# Side-chain swaps in a nanobody against a galectin-1-like protein

The target is galectin-1-like isoform X1 from Notamacropus eugenii.

Target sequence: MGDPVGLVLGADSGDSRAEIHLKGLSLQSGAHIKIKGFIRADAKMFKVNLGKDEFNIGMQFSPHFNYFNAQNTVVYNSKIEGLLSKEEKETNFPFEDLHTIEVDFGFEEKQFTVRMQNSYEFMFPNRLELQKIDFMSVYGDFYVRRVDFM

Starting nanobody, numbered sequentially along the chain: QVQLQESGGGLVQAGGSLRLSCAASGQISSTKAYGWFRQAPGKEREFVALIIVALGATYYADSVQGRFTISRDNAETTVYLQMNSLKPEDTAVYYCAAAVPKVSVFEEDYDYWGQGTQVTVSS

Folding the sequences together gives this model.
Amino acid sequence: MGDPVGLVLGADSGDSRAEIHLKGLSLQSGAHIKIKGFIRADAKMFKVNLGKDEFNIGMQFSPHFNYFNAQNTVVYNSKIEGLLSKEEKETNFPFEDLHTIEVDFGFEEKQFTVRMQNSYEFMFPNRLELQKIDFMSVYGDFYVRRVDFM
Amino acid sequence: QVQLQESGGGLVQAGGSLRLSCAASGQISSTKAYGWFRQAPGKEREFVALIIVALGATYYADSVQGRFTISRDNAETTVYLQMNSLKPEDTAVYYCAAAVPKVSVFEEDYDYWGQGTQVTVSS
């Protein structure tokens, strides 16, 4: 990947679409994806999926705000042939509704990294042993304004 | 300057397929994205699809996801829009556009436009 490439999906003063699907990314090991977006009022959850396609997700990153009395928790998982695998949960939760946030996703040979605005970094194993990332989706209570590929 | 020329429009039955072509010429090396937009009678022009030149990655409007495919030829001088499973609601003038400063879904970020080609889908 040479120079950074940015995709504008939402205006600063308006809502963007709640659901984003990108295909054909062909991102190699060492690539980073930075997502900038706005968390909706009274958010319940949002998800970012990175993988081969919608049925084969190397990392599903999902902040859960209020869900069956669960407190703010980030849920990580993978999906293989459409089936979710074992969840990993993280209680470091630097997200609030009605805020614009940025999250930096790194793709490495053996793991994904997630770097949040508070400099906290979580590492999630590359369970599918993906050689590249072709697919990204984002949905839920999160309006994506911009995606940068580095 | 970039010049864009669409072709391949026409009349097709619902459920049918059509492929639009957009020939790009001029100073195309600075182009960051190519997009397709469409305008139905009495409606505002709307985003259909884009391809990011540097990555080859594609992005589609929800209304066409899974039915339309944007692509470029190996010489990278022609942009295509393959339209499958066409519906009467797809009837519109289709425009090819090129964006130089940035990649975006917003028409105001596209600097160069073709003249449009009519697609009519009969029921």

All structures and binding effects described here are computed predictions, and none is an experimental measurement.

## Round 1: V103P

Relative to the starting design, V103P is predicted to make the nanobody a better binder. Val103, in CDR3, rests against the target's Leu7 and shares a backbone hydrogen bond with its Val8. Proline keeps both interactions and also reaches Gly6. Elsewhere, the binder's Ile52 meets Leu7 and its Lys102 meets Val8.

Because the proline ring restricts the backbone, it may hold the loop in a shape that suits this target strand. The variant becomes the incumbent, the best design so far and the basis for the next swap.

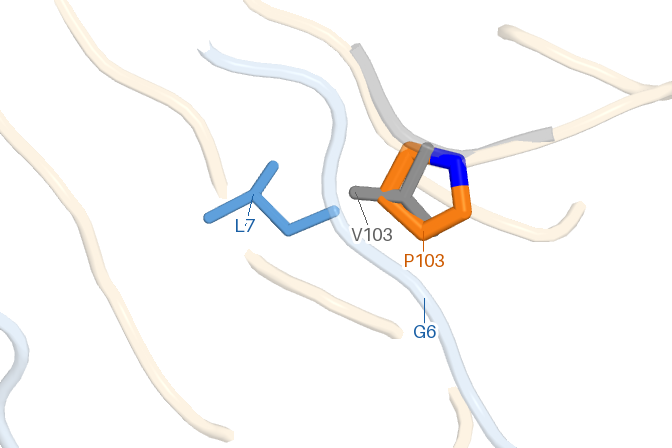
V103P beside the target's Gly6 and Leu7, with the old side chain in gray, the new one in orange and target residues in blue. In every panel, a dashed line is a polar contact in that particular model; a bond that most other predictions lack is treated as absent in the text.

## Round 2: Y59E

Of the incumbent and the Y59E variant, the incumbent is predicted to bind far better. Tyr59, in CDR2, lies against the target's Leu9, Ile20 and Leu22. Glutamate keeps Leu22, trades the others for Arg17 and His21, forms a salt bridge with Arg17 and hydrogen-bonds to the His21 backbone. The binder's Tyr60 and Val105 also gain contact with Arg17.

The new interactions look attractive, but a carboxylate pays heavily for leaving water, and beside hydrophobic Leu22 that cost may outweigh them. Tyr59 stays.

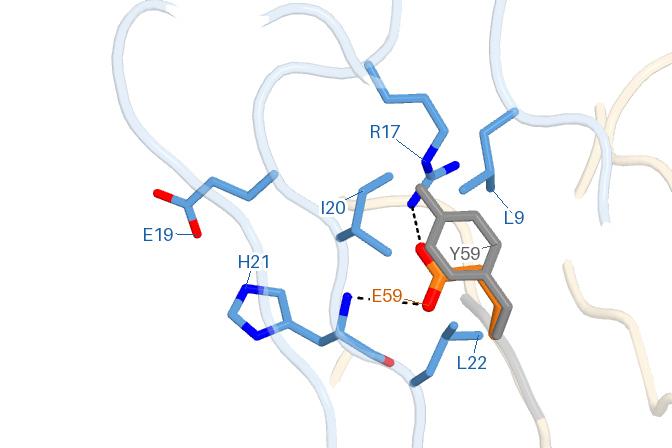
Y59E with the target's Leu9, Arg17, Ile20, His21 and Leu22.

## Round 3: V105E

Taken on its own, V105E appears to strongly disfavor predicted binding. Val105, in CDR3, makes a backbone hydrogen bond with the target's Val8 and sits against Leu9. Glutamate preserves both and adds a hydrogen bond to the Gly10 backbone.

Since its contacts survive, the likely problem is chemical: a negative charge now occupies a spot next to a leucine, where valine offers a matching nonpolar surface. The incumbent is unchanged.

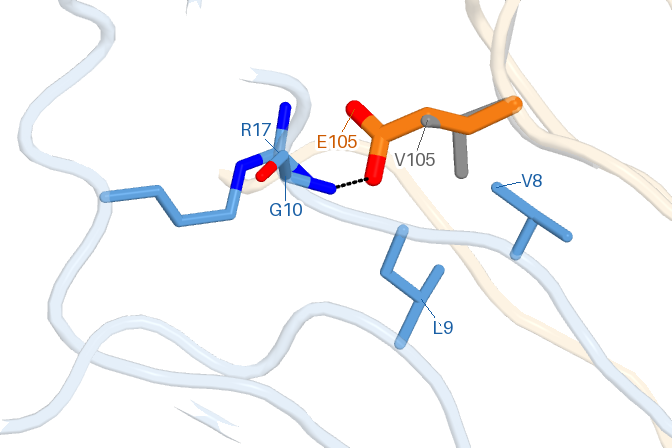
V105E near the target's Val8, Leu9, Gly10 and Arg17.

## Round 4: S104A

Swapping in S104A is expected to leave the nanobody a weaker binder. Ser104, in CDR3, only grazes the target's Leu7 and Val8, and alanine does the same, so the contacts do not explain the loss. The serine hydroxyl might support the loop's shape or interact favorably with water. Ser104 is retained.

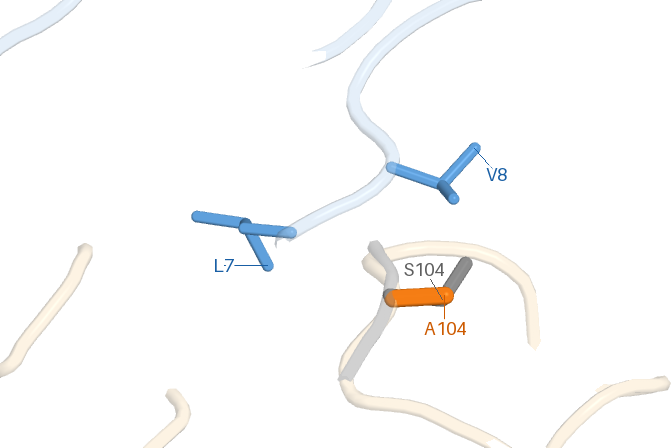
S104A alongside the target's Leu7 and Val8.

## Round 5: Y59T

For Y59T, predicted binding to the target is higher. Threonine gives up the tyrosine's contacts with the target's Leu9 and Ile20, stays against Leu22 and hydrogen-bonds to the His21 backbone. The backbone of the binder's Tyr60 gains a hydrogen bond to the target's Arg17.

Compare round 2, where glutamate loses the same contacts and gains these same hydrogen bonds, yet fares far worse. The aromatic ring is evidently dispensable. Threonine probably succeeds because it supplies a hydrogen-bonding group on a short, uncharged side chain, with a methyl group suited to nonpolar neighbors. The new incumbent carries V103P and Y59T.

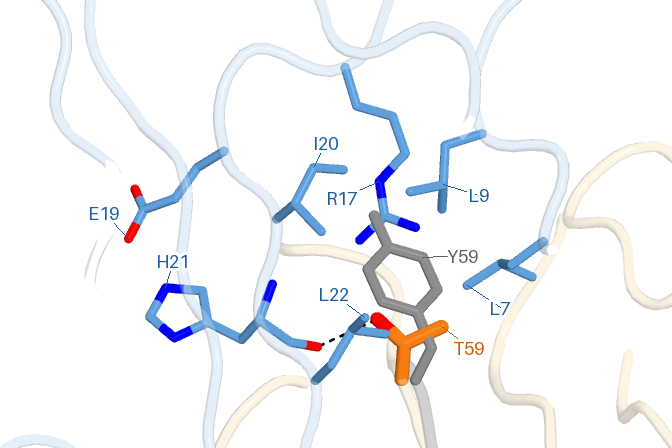
Y59T with the target's Leu9, Arg17, Ile20, His21 and Leu22.

## Round 6: P103V

Relative to the incumbent, P103V makes the nanobody a poorer binder in the prediction. Restoring valine preserves the contact with the target's Leu7 and the backbone bond to Val8, but Gly6 falls out of reach and the binder's Ile52 leaves Leu7. This largely mirrors round 1, showing that proline's computed advantage persists with Thr59 present. Pro103 stays.

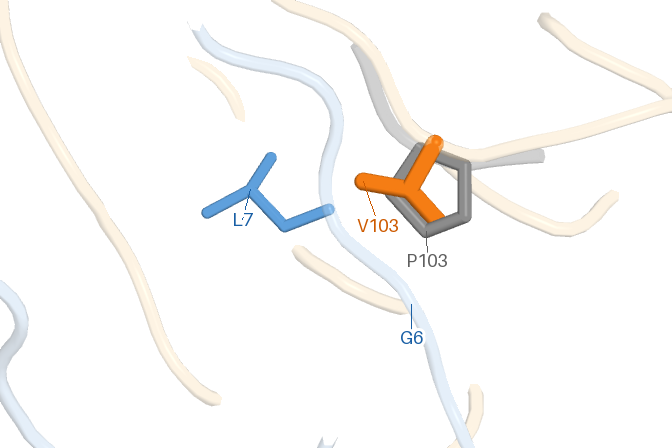
P103V next to the target's Gly6 and Leu7.

## Round 7: K102Q

Between the incumbent and the K102Q variant, the better predicted binder is the variant. Lys102, in CDR3, leans on the target's Val8. Glutamine maintains that contact and adds a hydrogen bond to the target's Arg146.

Lysine and arginine are both positive, whereas a neutral amide can accept a hydrogen bond from arginine. The gain may come from the new bond, from relief of charge repulsion, or from both. K102Q joins V103P and Y59T in the incumbent.

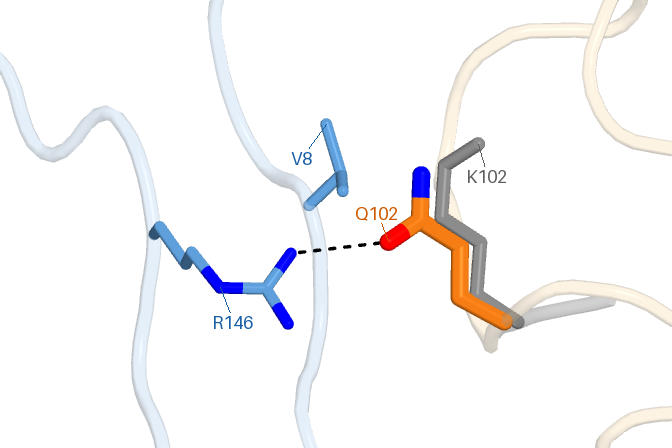
K102Q with the target's Val8 and Arg146.

## Round 8: S104D

On its own, S104D appears to be highly unfavorable for predicted binding. Serine lightly brushes the target's Leu7 and Val8, but with aspartate no reliable bound arrangement emerges, so its contacts cannot be described.

A charge near these nonpolar residues may be costly, or the loop may change shape. Since alanine also does worse, charge alone cannot explain the preference for serine. The incumbent keeps Ser104.

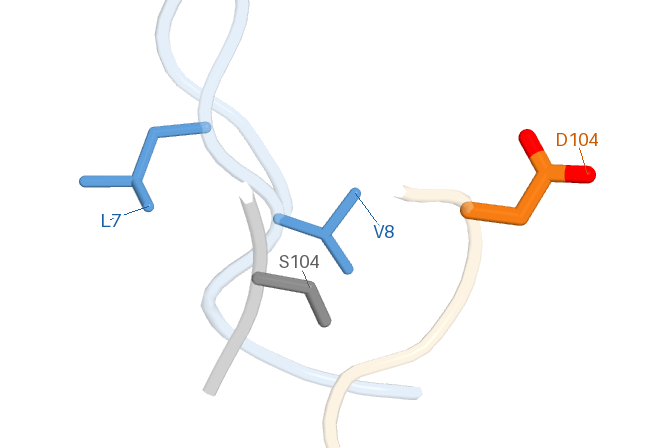
S104D, with the variant laid onto the earlier design's pose, near the target's Leu7 and Val8.

## Round 9: P103V

Swapping in P103V, now with Gln102 next door, is predicted to leave the nanobody a weaker binder. Valine again holds the target's Leu7 and Val8 but misses Gly6. The effects spread further: the binder's Ile52 loses Leu7, its Ala54 loses Val5, and its Gln102 no longer bonds to Arg146.

These changes span CDR2 and CDR3, suggesting that proline helps seat both loops on the target. Pro103 remains.

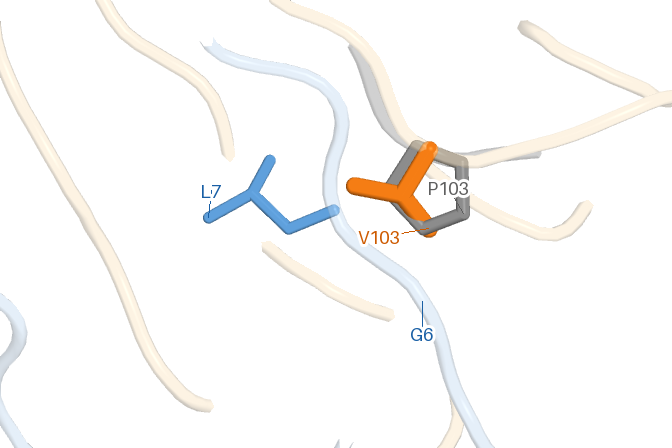
P103V against the target's Gly6 and Leu7.

## Round 10: Q102I

For Q102I, computed binding is much lower. Glutamine touches the target's Val8 and hydrogen-bonds to Arg146, while the isoleucine variant yields no trustworthy model of the complex.

Isoleucine cannot make that side-chain bond, but lysine also lacks it and still gives a bound model. Isoleucine's branching near the backbone, or its wholly nonpolar character, may therefore be the larger problem. The incumbent keeps Gln102.

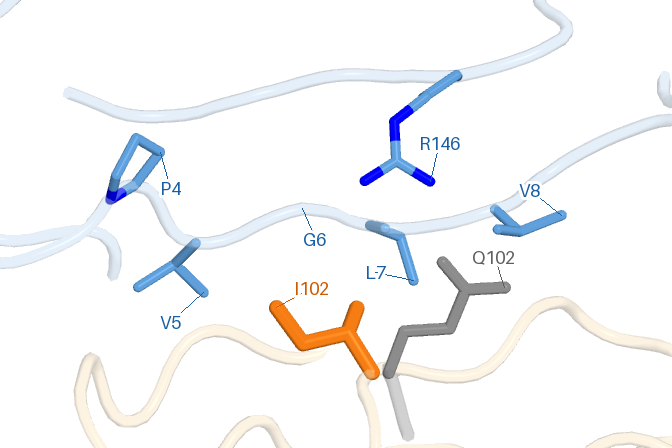
Q102I, with the variant placed on the earlier design's pose, near the target's Pro4 through Val8 and Arg146.

## Round 11: L55W

Compared with the incumbent, L55W is predicted to make the nanobody a far poorer binder. Leu55, in CDR2, nestles among the target's Met1, Val5 and Phe149. Tryptophan keeps Phe149 and reaches Leu27, but loses Met1 and Val5. The binder's neighboring Ala54 also parts from Val5.

Both side chains are hydrophobic, so shape is the likely issue: the broad, rigid indole seems unable to settle where leucine fits. Leu55 stays.

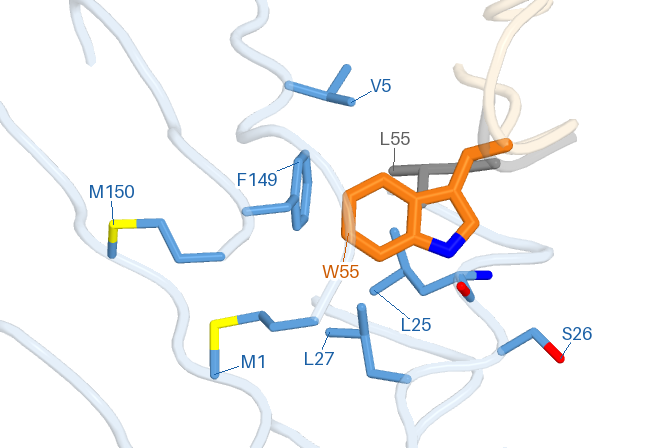
L55W among the target's Met1, Val5, Leu27 and Phe149.

## Round 12: P103I

Of the incumbent and the P103I variant, the prediction favors the incumbent as the better binder. Like valine, isoleucine retains the target's Leu7 and the backbone bond to Val8 but lacks the Gly6 contact. The binder's Ile52, Ala54 and Gln102 again lose their links to Leu7, Val5 and Arg146, respectively.

A larger hydrophobic side chain thus fails to replace proline, which supports the idea that the ring's geometry matters. Pro103 is retained.

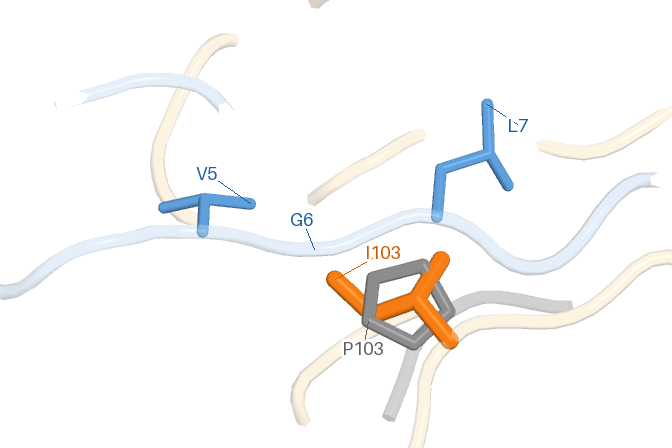
P103I beside the target's Val5, Gly6 and Leu7.

## Round 13: G56V

Taken alone, G56V appears to disfavor binding in the model. Gly56, in CDR2, has only marginal contact with the target's Lys23 and Gly24, as does valine, so the interface offers no clear explanation. Glycine can adopt backbone angles that are difficult for a branched residue, and the loop may depend on that freedom. The incumbent keeps Gly56.

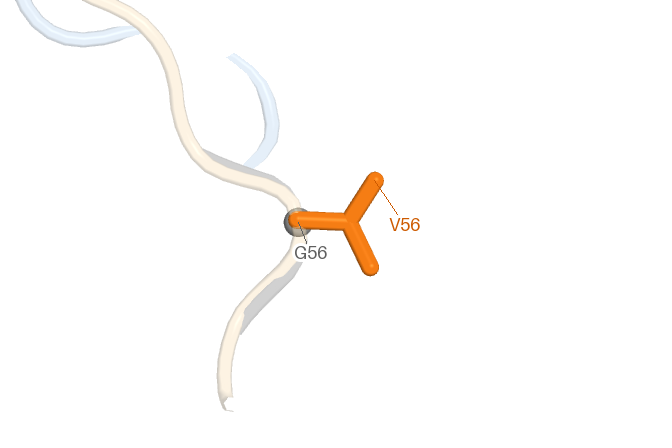
V56 replacing glycine in the G56V swap, with no target residue close enough to be drawn.

## Round 14: V105D

Swapping in V105D is expected to leave a weaker binder. In the current incumbent, Val105 touches the target's Leu9 and Arg17 and shares a backbone bond with Val8. Aspartate keeps Leu9 and the backbone bond, hydrogen-bonds to the Gly10 backbone and forms a salt bridge with Arg17. The binder's Asp62 also comes against Arg17.

As with glutamate, added polar interactions apparently fail to repay the cost of a charge beside Leu9. The salt bridge might explain why this loss is milder, though the two swaps are made in different incumbents. Val105 stays.

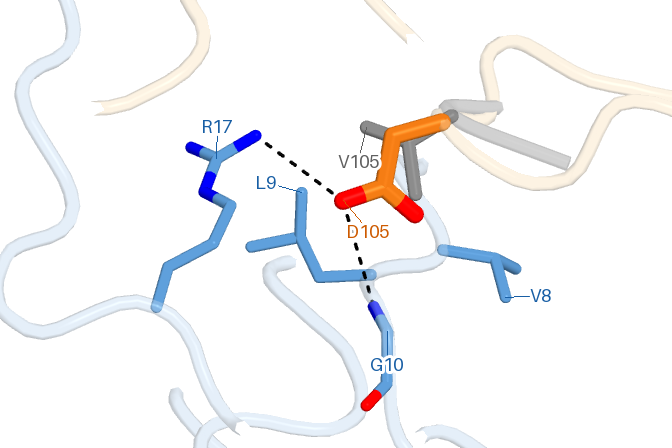
V105D with the target's Val8, Leu9, Gly10 and Arg17.

## Round 15: D109F

With D109F, predicted binding is lower. Asp109, in CDR3, has no lasting contact with the target. Phenylalanine reaches the target's Val8, while the binder's Ala54 loses Val5.

The ring may shift the nanobody's seating, or aspartate may help organize CDR3. A new hydrophobic contact can carry a cost elsewhere. Asp109 is retained.

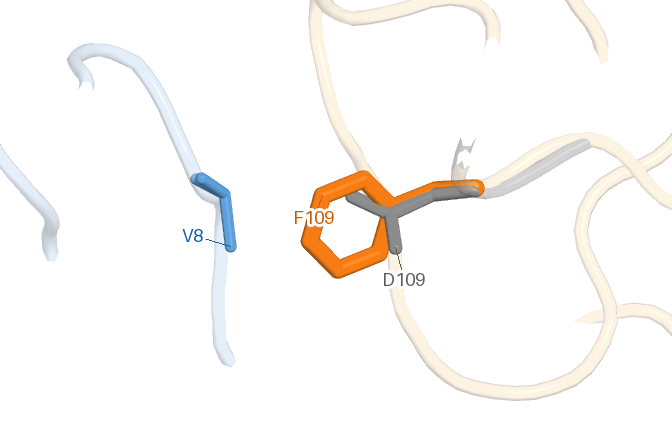
D109F near the target's Val8.

## Round 16: T58N

Relative to the incumbent, T58N gives a roughly equivalent predicted binder. Thr58, in CDR2, hydrogen-bonds to the target's Lys23 through the backbones of both residues, and asparagine does likewise. The side chain takes no part in that bond, which probably explains why another small polar residue is tolerated. With no clear gain, the incumbent keeps Thr58.

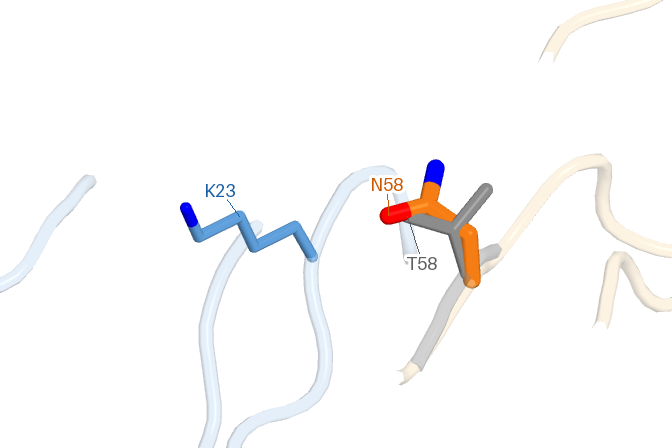
T58N beside the target's Lys23.

## Round 17: V105I

Of the incumbent and the V105I variant, neither is predicted to bind clearly better. Isoleucine reproduces valine's backbone bond with the target's Val8 and its contacts with Leu9 and Arg17. Set beside the two acidic swaps, this suggests that the position suits a branched nonpolar residue, with room for an extra carbon but no evident reward for it. Val105 remains.

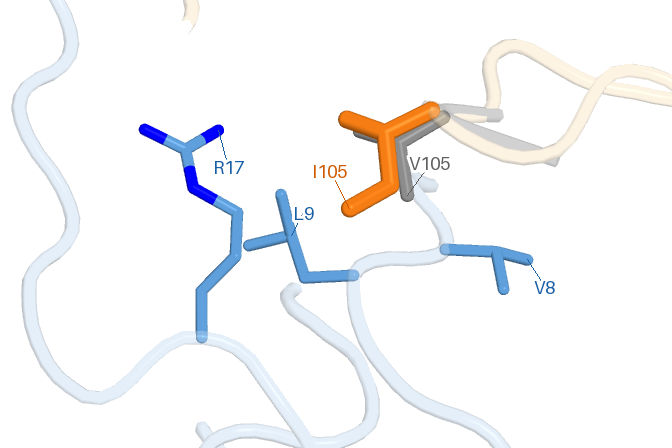
V105I with the target's Val8, Leu9 and Arg17.

## The design with Y59T, K102Q and V103P

The best design overall is the incumbent from round 7. It is predicted to bind far better than the starting nanobody, and its interface is modelled with confidence.

Final sequence: QVQLQESGGGLVQAGGSLRLSCAASGQISSTKAYGWFRQAPGKEREFVALIIVALGATTYADSVQGRFTISRDNAETTVYLQMNSLKPEDTAVYYCAAAVPQPSVFEEDYDYWGQGTQVTVSS

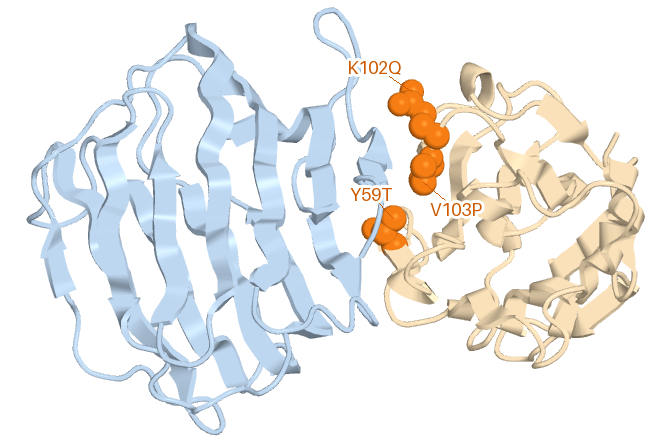
The whole final complex, with the target in pale blue, the binder in pale orange and side chains that differ from the start as orange spheres.

## What this target wants from a binder

The predictions favor a CDR3 that follows the target from Gly6 to Ala11, with backbone hydrogen bonds from binder positions 103 and 105 to Val8. They prefer a neutral amide at 102 facing the target's Arg146, proline at 103, serine at 104, and valine or isoleucine at 105 beside Leu9. The binder's Phe106, which is never varied, covers the target from Val8 to Ala11.

In CDR2, the modelled interface rests on nonpolar contacts: the binder's Leu50 and Ile52 meet the target's Leu7, Ala54 meets Val5, Leu55 fits among Met1, Val5 and Phe149, and Ala57 meets Leu25. Position 58 bonds to the target's Lys23 through its backbone and accepts threonine or asparagine. At 59, the predictions favor small, neutral threonine against the target's His21 and Leu22, with the binder's framework Gln65 also touching His21.

The predictions argue against acidic side chains at 59, 104 and 105, even where a salt bridge forms. They also disfavor tryptophan at 55, isoleucine at 102 and phenylalanine at 109, and they favor leaving Gly56 and Ser104 alone despite their faint contact with the target.